The target is the antitoxin VbhA domain-containing protein from Sphingobium.

Target sequence: MSMSDPMKFASQASEMSDREIFDSIHAVGSGENDRDFNTAIFDEAQLRGMLSASEVDAIMASDRSAD

Starting antibody Fv, numbered sequentially along each chain: VH: EVQLVQSGAEVKKPGSSVKVSCKASGGSLSVFVLSWVRQAPGQGLEWMGGIVAGFGSANYAQKFQGRVTITADESTSTAYMELSSLRSEDTAVYYCARREHTGGKPSGSWGQGTLVTVSS VL: NFMLTQPHSVSESPGKTVTISCTRSSGDIRIYGAYWYQQRPGSAPTTVIYRNNNLPSGVPDRFSGSIDSSSNSASLTISGLKTEDEADYYCQSIDTSIRYYVFGGGTKLTVL

Every structure and outcome here is a model's prediction, and none comes from an experiment.

## Candidate 1

We begin with heavy-chain glutamate 100 to serine, in CDR-H3, and it is predicted to be harmless. Both residues only graze target Asp18, so there seems little to gain or lose. The starting design remains our baseline.

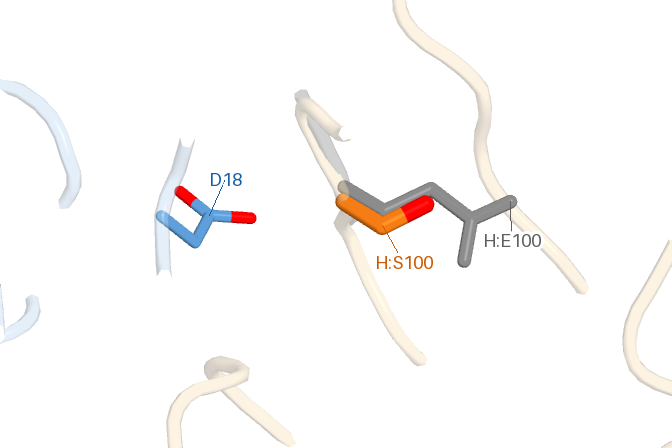
Heavy-chain glutamate 100 to serine beside target Asp18, with the old side chain gray, the new one orange and the target blue. In every panel, a dashed line is a polar contact in that particular model; the discussion ignores those that don't recur across predictions.

## Candidate 2

In the same loop, heavy-chain threonine 102 to aspartate gives a predicted gain. Either residue just brushes target Ser17, so the contacts don't tell us why. The aspartate joins the baseline.

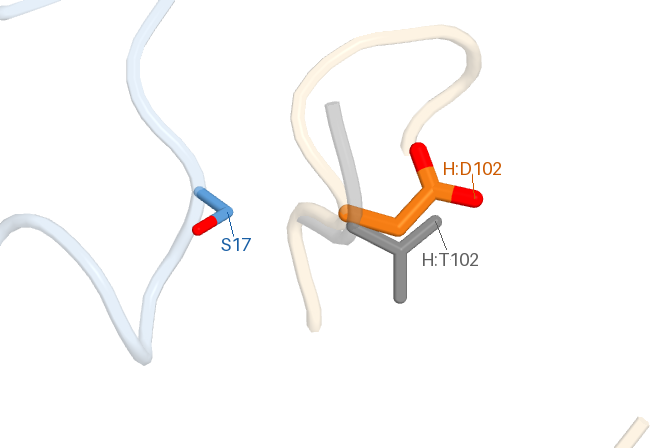
Heavy-chain threonine 102 to aspartate, beside target Ser17.

## Candidate 3

Now take heavy-chain phenylalanine 32 to arginine in CDR-H1, with light-chain isoleucine 31 to tryptophan and tyrosine 32 to tryptophan in CDR-L1. The modelled interface deteriorates sharply.

The arginine adds a salt bridge to target Asp18. Light-chain Trp32 settles against target Leu47, while Trp31 remains peripheral. But light-chain Thr96 loses that leucine, heavy-chain His101 loses target Glu15, and heavy-chain Asp102 now lies near the like-charged Asp18. The larger side chains may disturb their neighbours, though we can't single one out. We keep none.

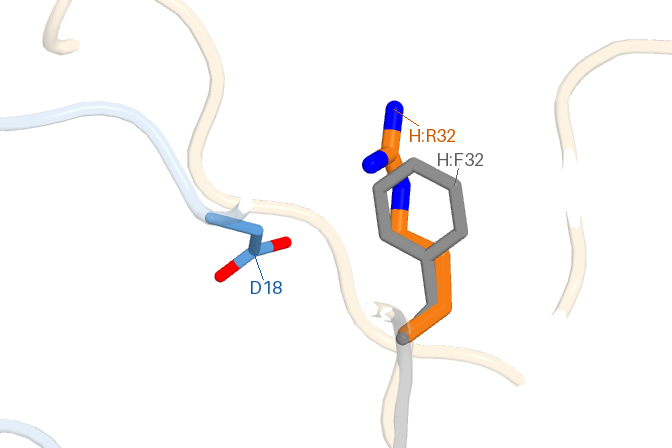
Heavy-chain phenylalanine 32 to arginine, beside target Asp18.

## Candidate 4

Light-chain isoleucine 98 to leucine, in CDR-L3, leaves the prediction essentially unchanged. Both isomers scarcely reach target Ser52, and the baseline stands.

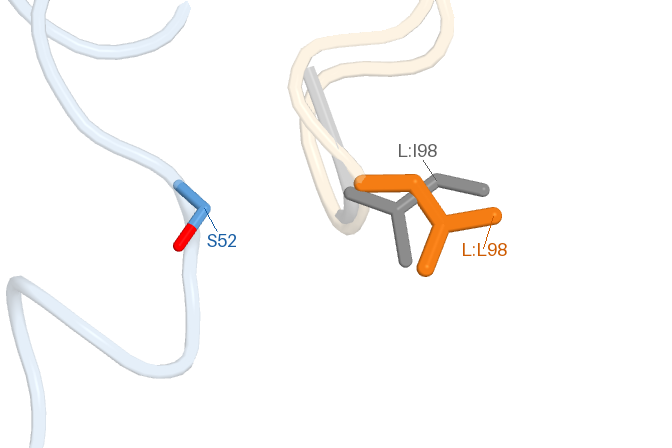
Light-chain isoleucine 98 to leucine, beside target Ser52.

## Candidate 5

Here we combine heavy-chain phenylalanine 55 to serine in CDR-H2, heavy-chain histidine 101 to asparagine in CDR-H3, and light-chain tyrosine 101 to glutamate in CDR-L3. The result is a predicted loss.

The phenylalanine covers a largely hydrophobic target patch: Phe22, Ile25, His26, Met50 and Leu51. Serine hardly reaches even Phe22. The asparagine keeps the backbone hydrogen bonds to target Asp18 but loses target Ser14 and Glu15, and the glutamate gives up tyrosine's hydrogen bond to the backbone of target Arg48. Uncovering the patch is a plausible cause, though not an isolated one. The baseline stays.

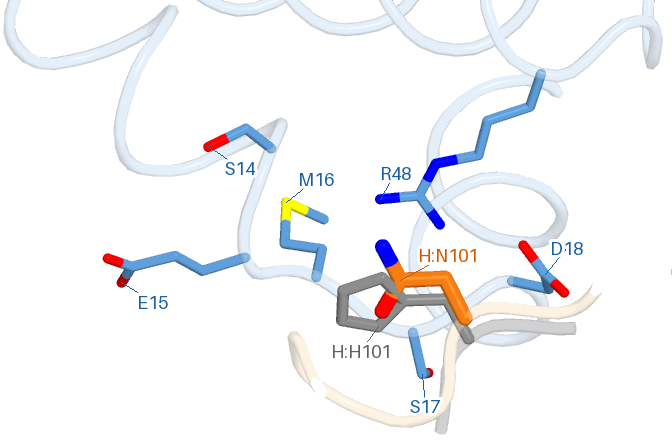
Heavy-chain histidine 101 to asparagine, with target Ser14 through Asp18 and Arg48.

## Candidate 6

Heavy-chain valine 33 to lysine, in CDR-H1, is predicted to be harmful. Valine rests against target Gly49 and Met50, and lysine trades that for a salt bridge to target Asp18. Hydrogen bonds from heavy-chain Ser30 to target Arg19 and from light-chain Tyr101 to target Arg48 also disappear. Apparently the charge pair can't repay those losses, so valine stays.

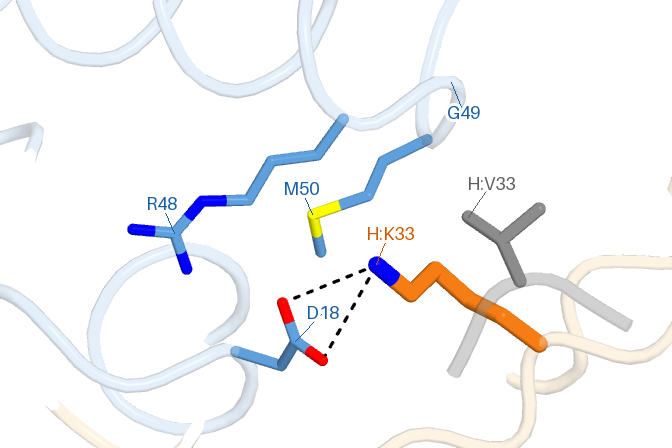
Heavy-chain valine 33 to lysine, with target Asp18, Arg48, Gly49 and Met50.

## Candidate 7

This candidate joins heavy-chain histidine 101 to arginine with light-chain tyrosine 100 to valine and tyrosine 101 to phenylalanine, both in CDR-L3. The modelled interface improves.

The arginine retains the backbone bonds to target Asp18 and the packing against target Glu15 and Arg48, despite the latter's like charge. Light-chain position 100 has no stable contact either way. The phenylalanine, lacking a hydroxyl, exchanges the hydrogen bond to Arg48 for packing against target Gly49. Nearby, light-chain Arg99 gains contacts with target Gly49 and Met50. We can't divide the credit, and all three mutations enter the baseline.

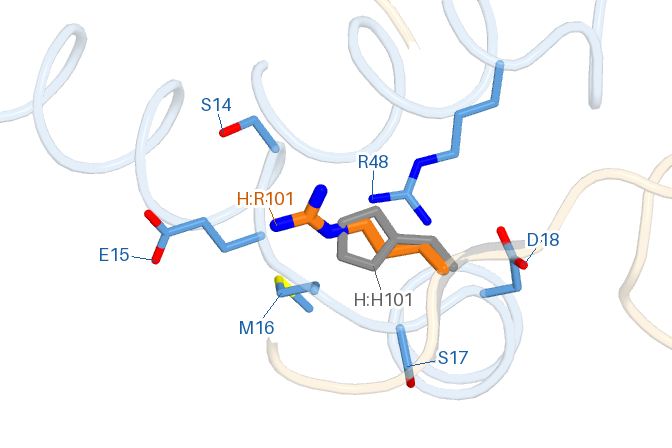
Heavy-chain histidine 101 to arginine, with target Ser14 through Asp18 and Arg48.

## Candidate 8

Consider heavy-chain valine 31 to alanine in CDR-H1, light-chain arginine 51 to asparagine in CDR-L2, and light-chain phenylalanine 101 to leucine. Together they bring a large predicted loss.

Each side chain shrinks, and each lets go of something on the target. Alanine keeps Arg19 and Phe22 but loses Asp18. Asparagine loses both the salt bridge to Glu44 and the packing against Leu47. Leucine no longer holds Gly49. These losses probably add up, and we keep the baseline.

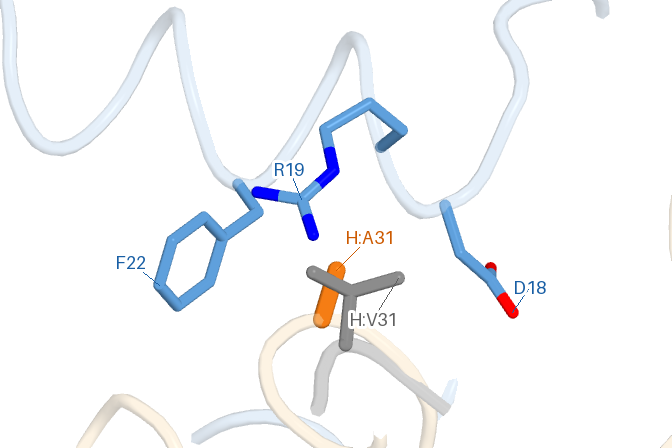
Heavy-chain valine 31 to alanine, with target Asp18, Arg19 and Phe22.

## Candidate 9

With heavy-chain arginine 101 to asparagine, light-chain tyrosine 32 to alanine and light-chain phenylalanine 101 to tryptophan, the modelled interface deteriorates.

Asparagine preserves the backbone bonds to target Asp18 but loses target Glu15 and Arg48. Alanine, like tyrosine, only skims target Leu47. Tryptophan finds no lasting contact, perhaps because it is too bulky for the space by target Gly49, and heavy-chain Val33 comes away from target Met50. The baseline is unchanged.

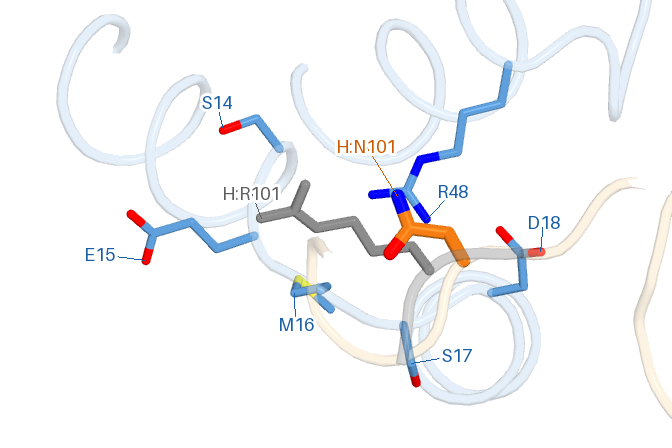
Heavy-chain arginine 101 to asparagine, with target Ser14 through Asp18 and Arg48.

## Candidate 10

Heavy-chain phenylalanine 55 to glutamate is predicted to be harmful. Glutamate still meets target Phe22 and makes a hydrogen bond to target His26, but abandons target Ile25, Met50 and Leu51. This mutation comes alone, so we have firmer grounds to infer that the patch prefers a broad nonpolar partner. Phenylalanine stays.

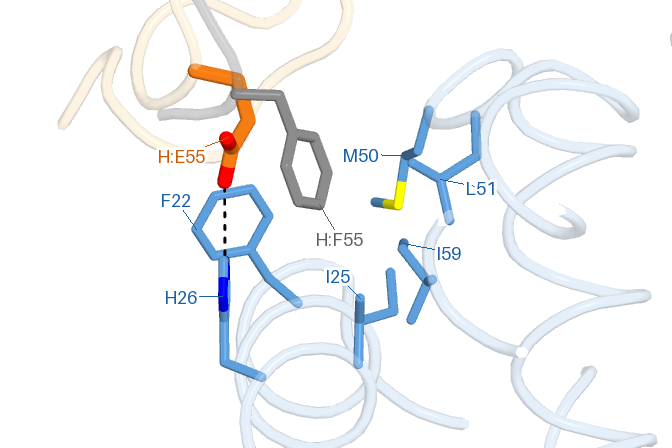
Heavy-chain phenylalanine 55 to glutamate, with target Phe22, Ile25, His26, Met50 and Leu51.

## Candidate 11

Light-chain aspartate 28 to serine, in CDR-L1, is predicted to be neutral. Neither residue consistently reaches the target, and we retain aspartate.

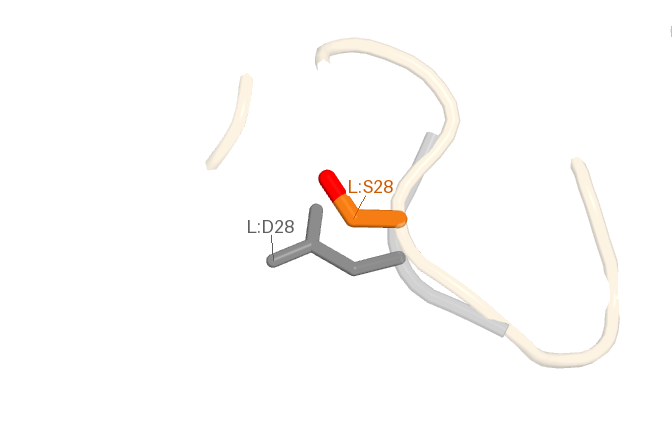
Light-chain aspartate 28 to serine, with no target residue close enough to draw.

## Candidate 12

On the present baseline, light-chain isoleucine 98 to leucine is predicted to be harmless. A marginal contact with target Ser52 disappears, apparently at little cost. We keep isoleucine.

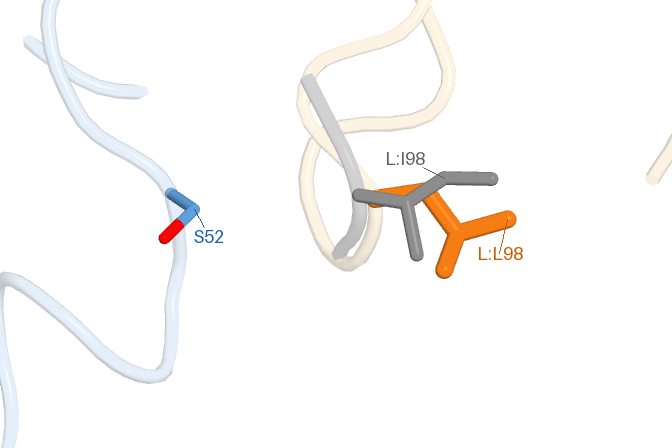
Light-chain isoleucine 98 to leucine, with target Ser52.

## Candidate 13

Now we combine heavy-chain phenylalanine 32 to glutamate, heavy-chain arginine 101 to asparagine and light-chain tyrosine 32 to alanine. This is a predicted gain, and it becomes the baseline.

Glutamate touches target Asp18 less than phenylalanine does. Asparagine keeps the backbone bonds to Asp18 and lies against target Arg48 without bringing a positive charge, which may help. Alanine stays at the fringe of target Leu47.

Notice that candidate 9 shares two of these mutations and goes the other way. The difference could be the new glutamate, the retained light-chain Phe101, or both. The contacts don't settle it.

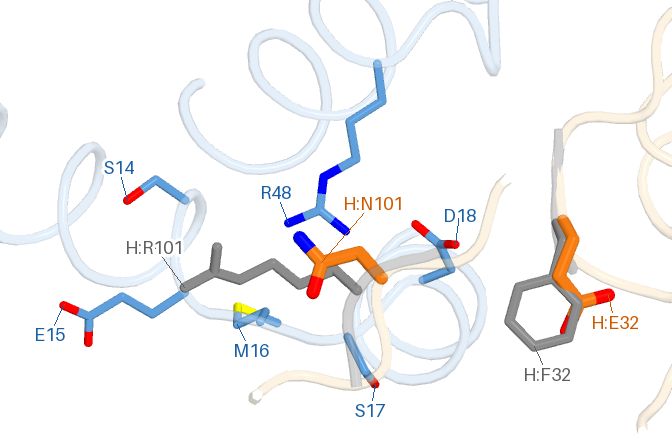
Heavy-chain arginine 101 to asparagine and phenylalanine 32 to glutamate, with target Ser14 through Asp18 and Arg48.

## Candidate 14

In this new setting, light-chain isoleucine 98 to leucine yields neither a predicted gain nor a loss. Both residues make only glancing contact with target Ser52, and isoleucine remains.

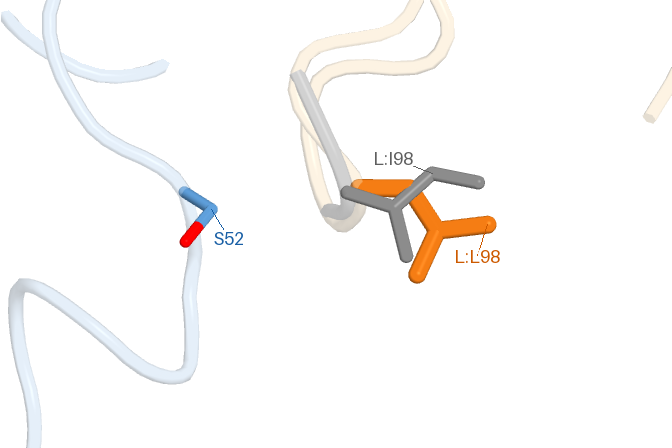
Light-chain isoleucine 98 to leucine, near target Ser52.

## Candidate 15

Heavy-chain alanine 53 to proline, in CDR-H2, leaves the modelled interface about level. Neither residue engages the target steadily, and the loop seems to tolerate proline's stiffer backbone. The baseline holds.

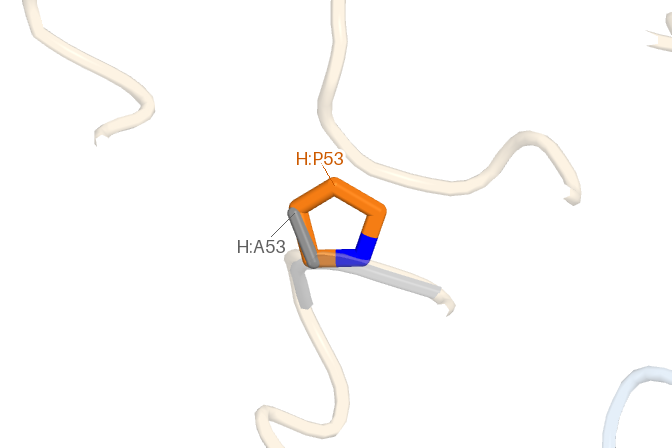
Heavy-chain alanine 53 to proline, with no target residue near enough to show.

## Candidate 16

Light-chain arginine 99 to leucine, in CDR-L3, produces a predicted loss. Leucine still lies against target Gly49, Leu51 and Ser52, but loses target Met50 and the salt bridge to target Glu55. Arginine's reach and charge both seem useful here, so we keep it.

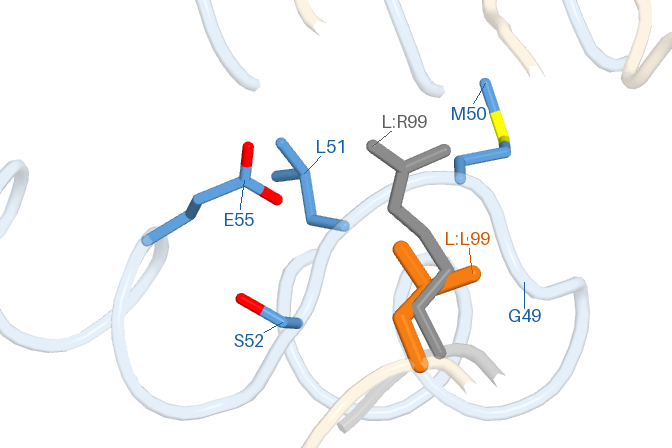
Light-chain arginine 99 to leucine, with target Gly49 through Ser52 and Glu55.

## The resulting design

The best design overall is candidate 13, a large predicted gain over the start, with moderate confidence in its modelled interface. It carries heavy-chain Glu32, Asn101 and Asp102, and light-chain Ala32, Val100 and Phe101.

Its sequence: VH: EVQLVQSGAEVKKPGSSVKVSCKASGGSLSVEVLSWVRQAPGQGLEWMGGIVAGFGSANYAQKFQGRVTITADESTSTAYMELSSLRSEDTAVYYCARRENDGGKPSGSWGQGTLVTVSS VL: NFMLTQPHSVSESPGKTVTISCTRSSGDIRIAGAYWYQQRPGSAPTTVIYRNNNLPSGVPDRFSGSIDSSSNSASLTISGLKTEDEADYYCQSIDTSIRVFVFGGGTKLTVL

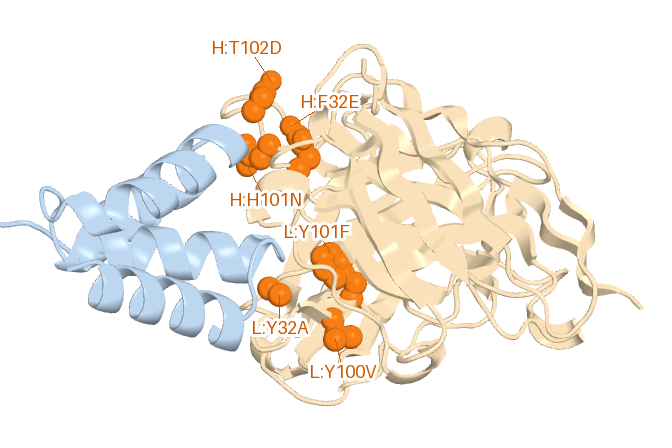
The whole final complex, with the target pale blue, the binder pale orange and side chains that differ from the start as orange spheres.

So what does this target want? The predictions favor nonpolar cover around target Phe22 and Met50, from an aromatic ring at heavy-chain 55 and a compact hydrophobic side chain at heavy-chain 33. They favor arginine at light-chain 99, facing target Glu55. On evidence from combined mutations only, they also favor light-chain Arg51 facing target Glu44, light-chain Phe101 against target Gly49, and heavy-chain Val31 against the target helix bearing Asp18, Arg19 and Phe22.

Heavy-chain 101 holds target Asp18 through its backbone in every variant tried, and a neutral asparagine there suits the best combination. Heavy-chain 102 prefers aspartate to threonine, for reasons the contacts don't reveal.

The predictions argue against small polar or charged residues on the hydrophobic patch and, more tentatively, against tryptophans in the light-chain loops. They also discourage giving up existing contacts for a salt bridge to target Asp18: both candidates that make that trade are predicted losses.